The binder covers a patch of β-strands and adjoining loops on a Streptomycetaceae protein of the lipocalin / cytosolic fatty-acid binding protein family. This surface mixes small hydrophobic side chains with charged ones and exposed backbone. All structures and binding effects described here are computational predictions, not laboratory measurements.

Target sequence: MASVVGRYEMTSSDDNYDAYLKAIDVGMIQRNLAGKAKPTEEISENGGRYTLKTLTALKNTEINFVLGEEFDEETFDNRKIRSTVTRDGAKLVHVQKYGENEALIVRTFTDTSMEVTYSAQDVISARTFRRI

The binder is a nanobody, numbered sequentially along its chain rather than by an antibody scheme.

Starting sequence: QVQLVESGGGLVQPGRSLRLSCAASGYKRRILTMAWYRQAPGKQRELVASIYGGVYINYADSVKGRFTISRDNGKNTVYLQMNSLKPEDTAVYYCNVRSGSYWGQGTQVTVSS

Initially, the binder's CDR1 lies against target Glu102 and nearby loops, CDR2 covers target Val93, Val95 and Leu104, and CDR3 meets target Lys97. Every mutation is in the binder, and each round is compared with the baseline, the best design up to that point.

## Round 1: positions 28 and 32

Lys28Leu with Leu32Arg, both in CDR1, appears in the model to impair binding severely. Lys28 only grazes target Glu100, whereas Leu32 nestles against target Glu102, Ala103, Ser119 and Ala120. The variant cannot be placed reliably. A long, charged arginine may fit that site poorly, but neither mutation is isolated.

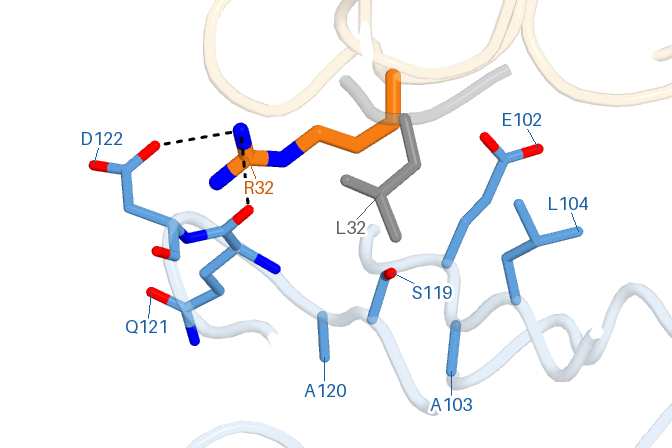
Leu32Arg near target Glu102, Ala103 and Ser119, with the old side chain gray, the new one orange and target residues blue. Only one of the repeated predictions is pictured each time, with dashes for its possible hydrogen bonds; the discussion ignores those that don't recur across predictions.

## Round 2: four CDR1 positions

For Arg29His, Arg30Thr, Ile31Asn and Thr33Asn together, the predicted outcome is a large loss of affinity. In the baseline, Arg29 forms a salt bridge with target Asp25, Arg30 rests against target Gln121 and Asp122, and Thr33 hydrogen-bonds to target Glu102, which Ile31 just brushes. No dependable complex emerges to show which change matters.

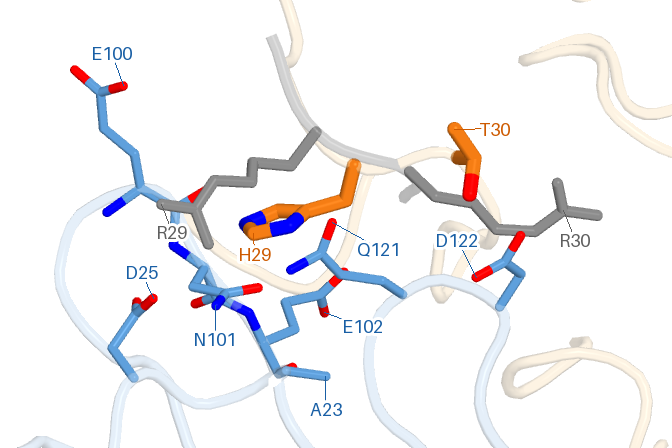
Arg29His and Arg30Thr near target Asp25, Gln121 and Asp122, with the variant laid onto the earlier design's pose.

## Round 3: position 32

With Leu32Lys, the binder is expected to bind less tightly. Lysine keeps the backbone hydrogen bond to target Glu102 and adds one to the backbone of target Gln121, but leaves target Ala103, Ser119 and Ala120. Binder Arg29 also loses its salt bridge. The new polar contact seemingly cannot replace leucine's nonpolar fit.

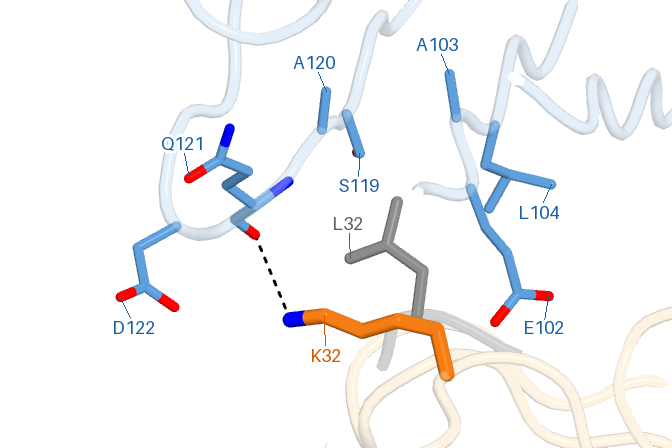
Leu32Lys near target Glu102, Ala103, Ser119 and Gln121.

## Round 4: CDR1 and position 98

Combining Tyr27Arg, Ile31Arg, Thr33Asn and Arg98Trp is predicted to impair binding greatly. Tyr27 normally hydrogen-bonds to the backbone of target Glu100, and Arg98 in CDR3 to that of target Gly99 and Asn101. Thr33's bond to target Glu102 is also at stake. With the variant's position uncertain, the cause remains open.

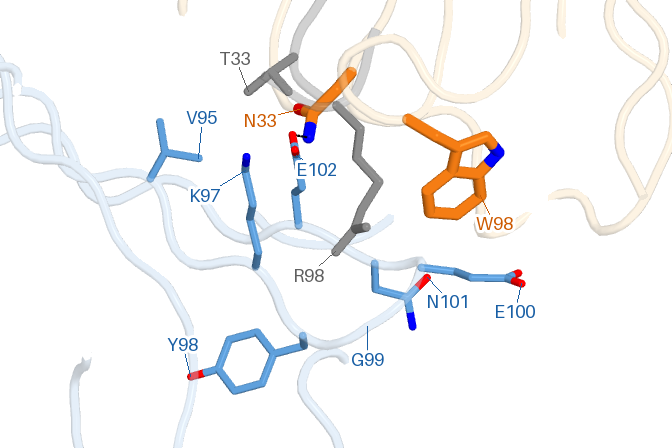
Arg98Trp and Thr33Asn near target Val95, Lys97 and Glu102.

## Round 5: positions 27 and 31

Tyr27Glu with Ile31Leu gives a predicted loss of affinity. Residue 31 stays at the fringe of target Glu102. Residue 27, however, trades its hydrogen bond for a negative charge beside target Glu100, making repulsion the likelier explanation.

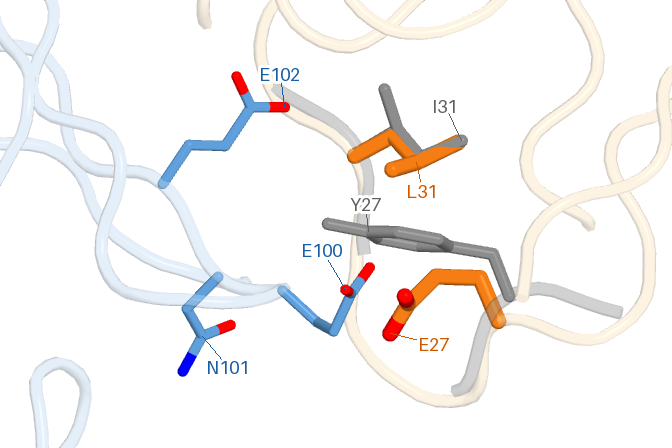
Tyr27Glu and Ile31Leu near target Glu100, Asn101 and Glu102.

## Round 6: all three CDRs

With Arg30His, Tyr52Thr, Tyr56Leu and Ser99Trp, the binder is expected to bind far less tightly. In the baseline, CDR2's Tyr52 covers target Val93, Val95 and Leu104, Tyr56 hydrogen-bonds to target Asp88, and Ser99 sits by target Lys97. No convincing arrangement is found. Lost hydrophobic cover or crowding by tryptophan could contribute, but the effects cannot be separated.

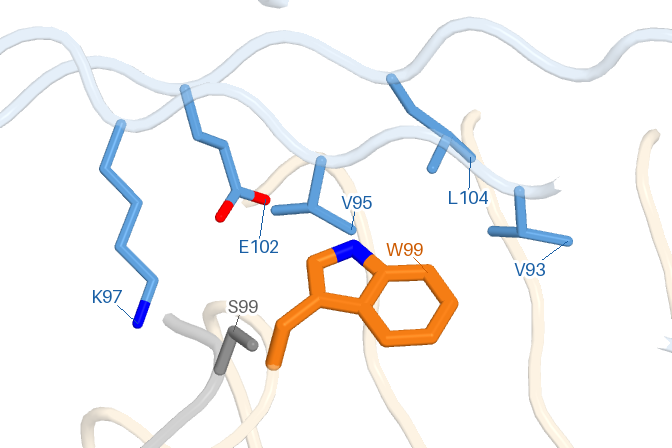
Ser99Trp near target Val95, Lys97 and Glu102.

## Round 7: position 99

Ser99Asn appears, by computation, to improve binding. This CDR3 residue keeps its backbone hydrogen bond to target Lys97 and now reaches target Val95. The slightly larger side chain probably fills space that serine leaves empty. Asn99 enters the baseline.

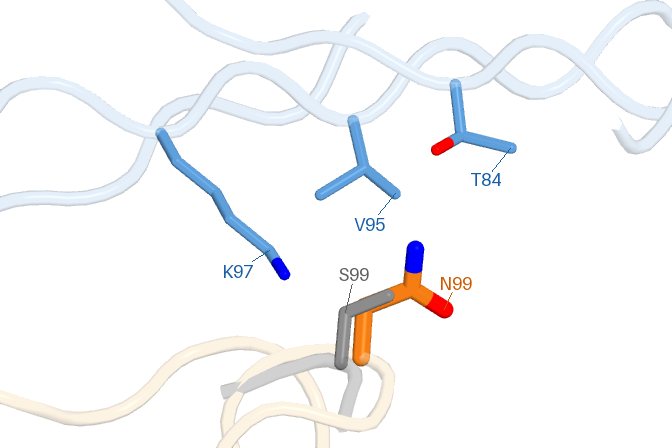
Ser99Asn near target Thr84, Val95 and Lys97.

## Round 8: position 56

The predicted outcome of Tyr56Phe is a loss of affinity. Without its hydroxyl, the ring no longer hydrogen-bonds to target Asp88, and it shifts from target Val93 toward Leu104 and Val106. Binder Val55 also parts from target Ile124. The missing bond and the displacement may both be costly.

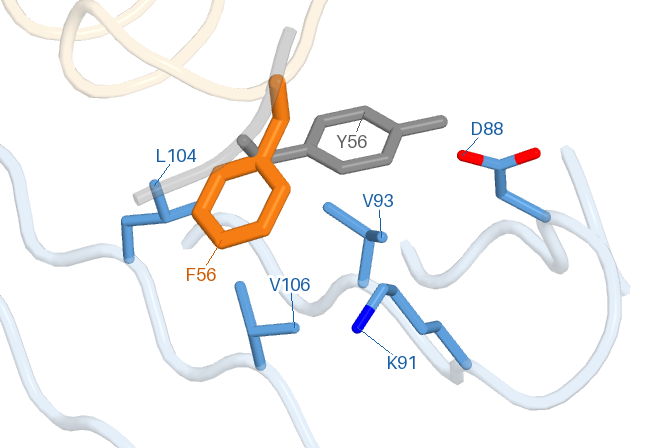
Tyr56Phe near target Asp88, Lys91, Val93 and Leu104.

## Round 9: position 55

With Val55Phe, the binder is expected to bind about as tightly. The larger CDR2 side chain adds target Leu104 and Thr117 to valine's contact with target Ile124. The contacts do not explain why this brings no benefit, and the baseline keeps valine.

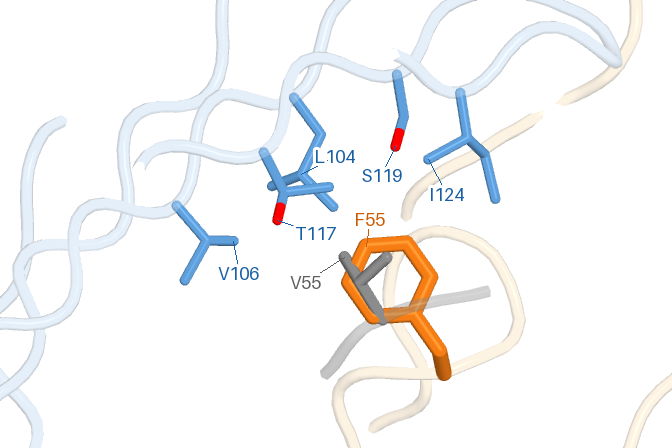
Val55Phe near target Leu104, Thr117 and Ile124.

## Round 10: position 29

Arg29Ala appears to have little effect on modelled binding. Alanine gives up the salt bridge with target Asp25 and only skims target Glu100 and Asn101. The bridge seems dispensable in this setting, though the mutation is not adopted.

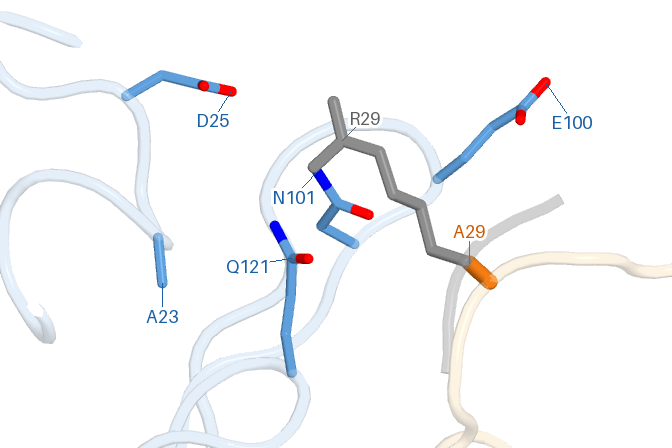
Arg29Ala near target Asp25, Glu100 and Asn101.

## Round 11: positions 30 and 98

For Arg30Lys with Arg98Phe, the prediction is essentially no change in affinity. Lys30 forms a salt bridge with target Asp122. Phe98 lies along target Lys97, Glu100, Asn101 and Glu102, but cannot make arginine's side-chain hydrogen bonds. Gains and losses may cancel, and the baseline stands.

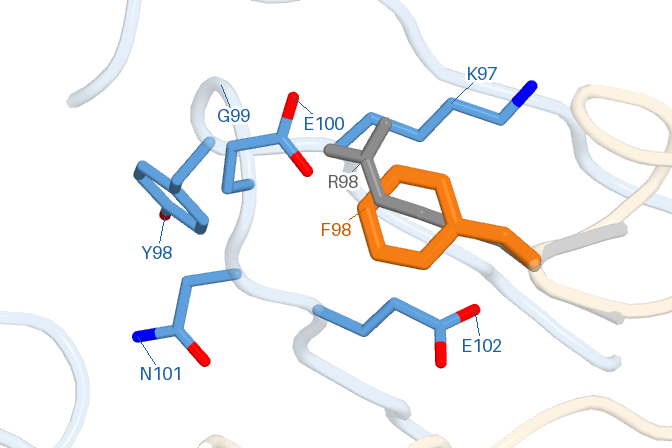
Arg98Phe near target Lys97, Glu100, Asn101 and Glu102.

## Round 12: positions 32 and 58

With Leu32Lys and Asn58Asp, the binder is expected to bind much less tightly. No trustworthy complex is obtained. Lys32 is already unfavorable alone, and Asp58 in CDR2 would put a negative charge near target Asp88, which Asn58 lightly contacts. Repulsion there may deepen the loss.

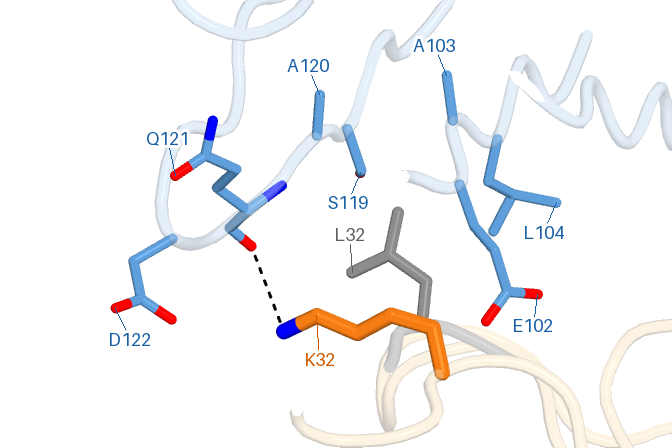
Leu32Lys near target Glu102, Ala103, Ser119 and Ala120.

## Round 13: position 33

Thr33Ile is predicted to impair binding. Isoleucine preserves the contact with target Val95 and the backbone hydrogen bond to target Glu102, but has no hydroxyl for a side-chain bond to that glutamate. Binder Asn99 also loses touch with target Val95. Threonine probably suits this spot by serving both polar and nonpolar neighbors.

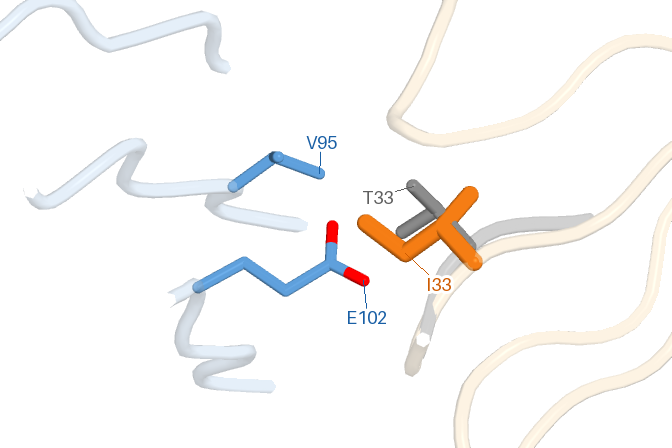
Thr33Ile near target Val95 and Glu102.

## Round 14: positions 30, 32, 55 and 98

Arg30Lys, Leu32Ile, Val55Phe and Arg98Phe together give a predicted gain of affinity. Lys30 pairs with target Asp122, Ile32 exchanges target Ala120 for Gln121, Phe55 covers target Leu104, Val106 and Thr117, and Phe98 lies along the target's Glu100 loop. Only Leu32Ile is previously untried, but the others may behave differently in combination, so it cannot take sole credit. All four join the baseline.

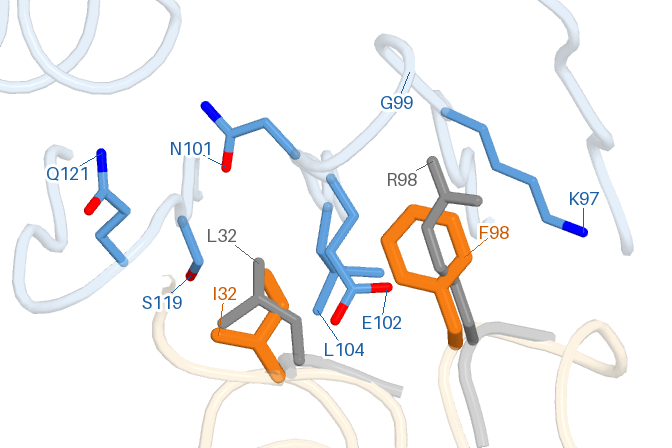
Leu32Ile and Arg98Phe near target Lys97, Glu102, Ser119 and Gln121.

## Round 15: position 29

With Arg29Ala on this baseline, the binder is expected to bind less tightly. The salt bridge to target Asp25 disappears as in round 10, but now binder Ile32 also loses contact with target Gln121. Arg29 may help position the altered CDR1, so its value seems to depend on its neighbors.

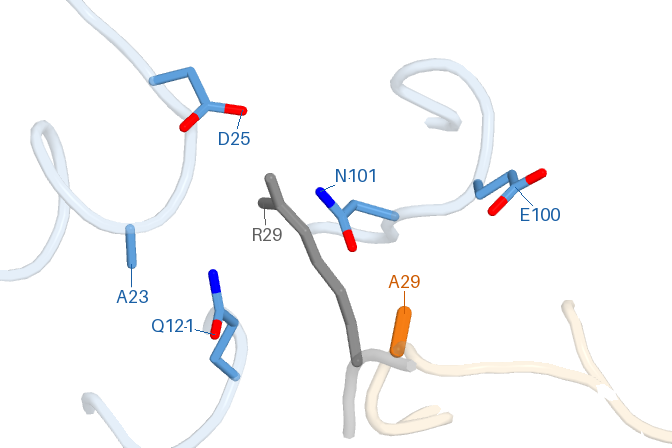
Arg29Ala near target Asp25, Asn101 and Gln121.

## Round 16: position 27

Tyr27Asp appears in the model to impair binding drastically. Tyr27 leans against target Glu100 and hydrogen-bonds to its backbone, whereas the variant has no reliable placement. Together with round 5, this suggests that an acid is poorly tolerated beside that glutamate.

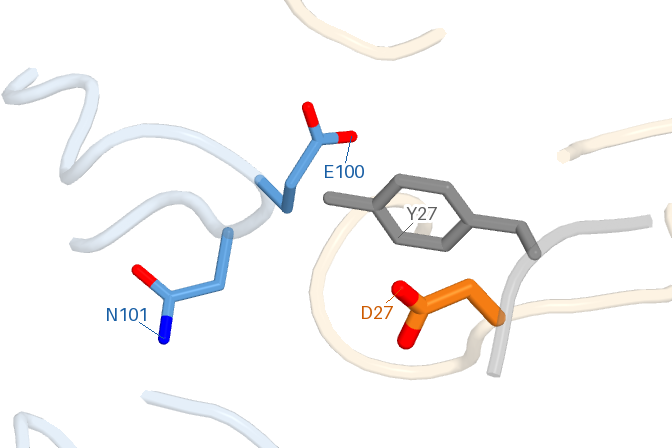
Tyr27Asp near target Glu100 and Asn101.

## Round 17: positions 56 and 98

For Tyr56Leu with Phe98His, the predicted outcome is a gain of affinity. Histidine keeps a ring against target Lys97 and Glu102 while hydrogen-bonding to the backbone of target Gly99, Glu100 and Asn101. Leu56 contacts target Lys91 and Val93. It loses tyrosine's bond to target Asp88, but binder Asn58 supplies one, a possible compensation not seen with Phe56. Neither mutation is isolated, and both are carried forward.

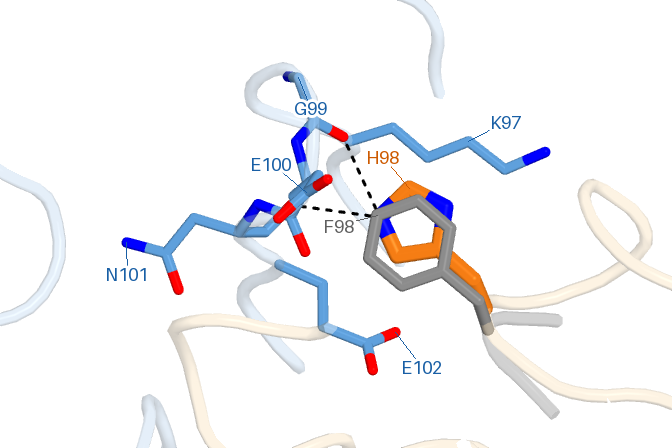
Phe98His near target Lys97, Gly99, Glu100 and Asn101.

## Round 18: position 56

With Leu56Asp, the binder is expected to bind less tightly. Aspartate forms a salt bridge with target Lys91 but abandons target Val93, and binder Asn58 loses its bond to target Asp88. The ion pair apparently does not repay these losses, and leucine stays.

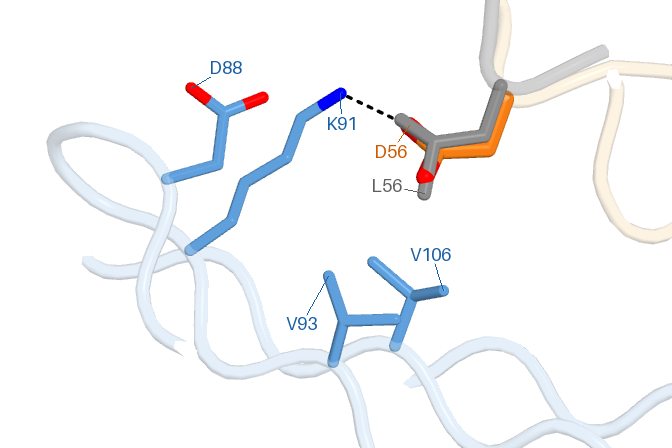
Leu56Asp near target Asp88, Lys91 and Val93.

## What the target wants

The best design overall comes from round 17 and differs from the start by Arg30Lys, Leu32Ile, Val55Phe, Tyr56Leu, Arg98His and Ser99Asn. It is predicted to bind far better, with a confidently modelled interface.

Final sequence: QVQLVESGGGLVQPGRSLRLSCAASGYKRKIITMAWYRQAPGKQRELVASIYGGFLINYADSVKGRFTISRDNGKNTVYLQMNSLKPEDTAVYYCNVHNGSYWGQGTQVTVSS

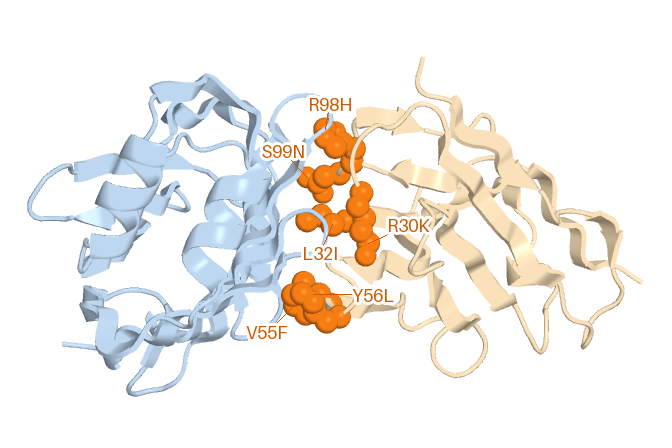
The final complex, with the target pale blue, the binder pale orange and side chains that differ from the start as orange spheres.

In CDR1, the predictions favor gripping target Glu102 with a branched hydrophobic residue at binder position 32 and threonine at 33. Positive side chains at 29 and 30 complement target Asp25 and Asp122, although the need for Arg29 depends on context.

In CDR2, they favor hydrophobic cover from Tyr52, Phe55 and Leu56 across target Val93, Val95, Leu104 and Val106, with a hydrogen-bonding partner such as Asn58 for target Asp88. In CDR3, they favor asparagine at 99, reaching target Val95, and a polar ring at 98 that bonds to the target's loop backbone. Support for Ile32, Phe55, Leu56 and His98 comes from combinations.

The predictions argue against acids at binder positions 27 and 56, and possibly 58, against positive charge at 32, and against removing the hydroxyl at 33. On this surface, a new polar contact seems a poor trade when it displaces a good hydrophobic fit.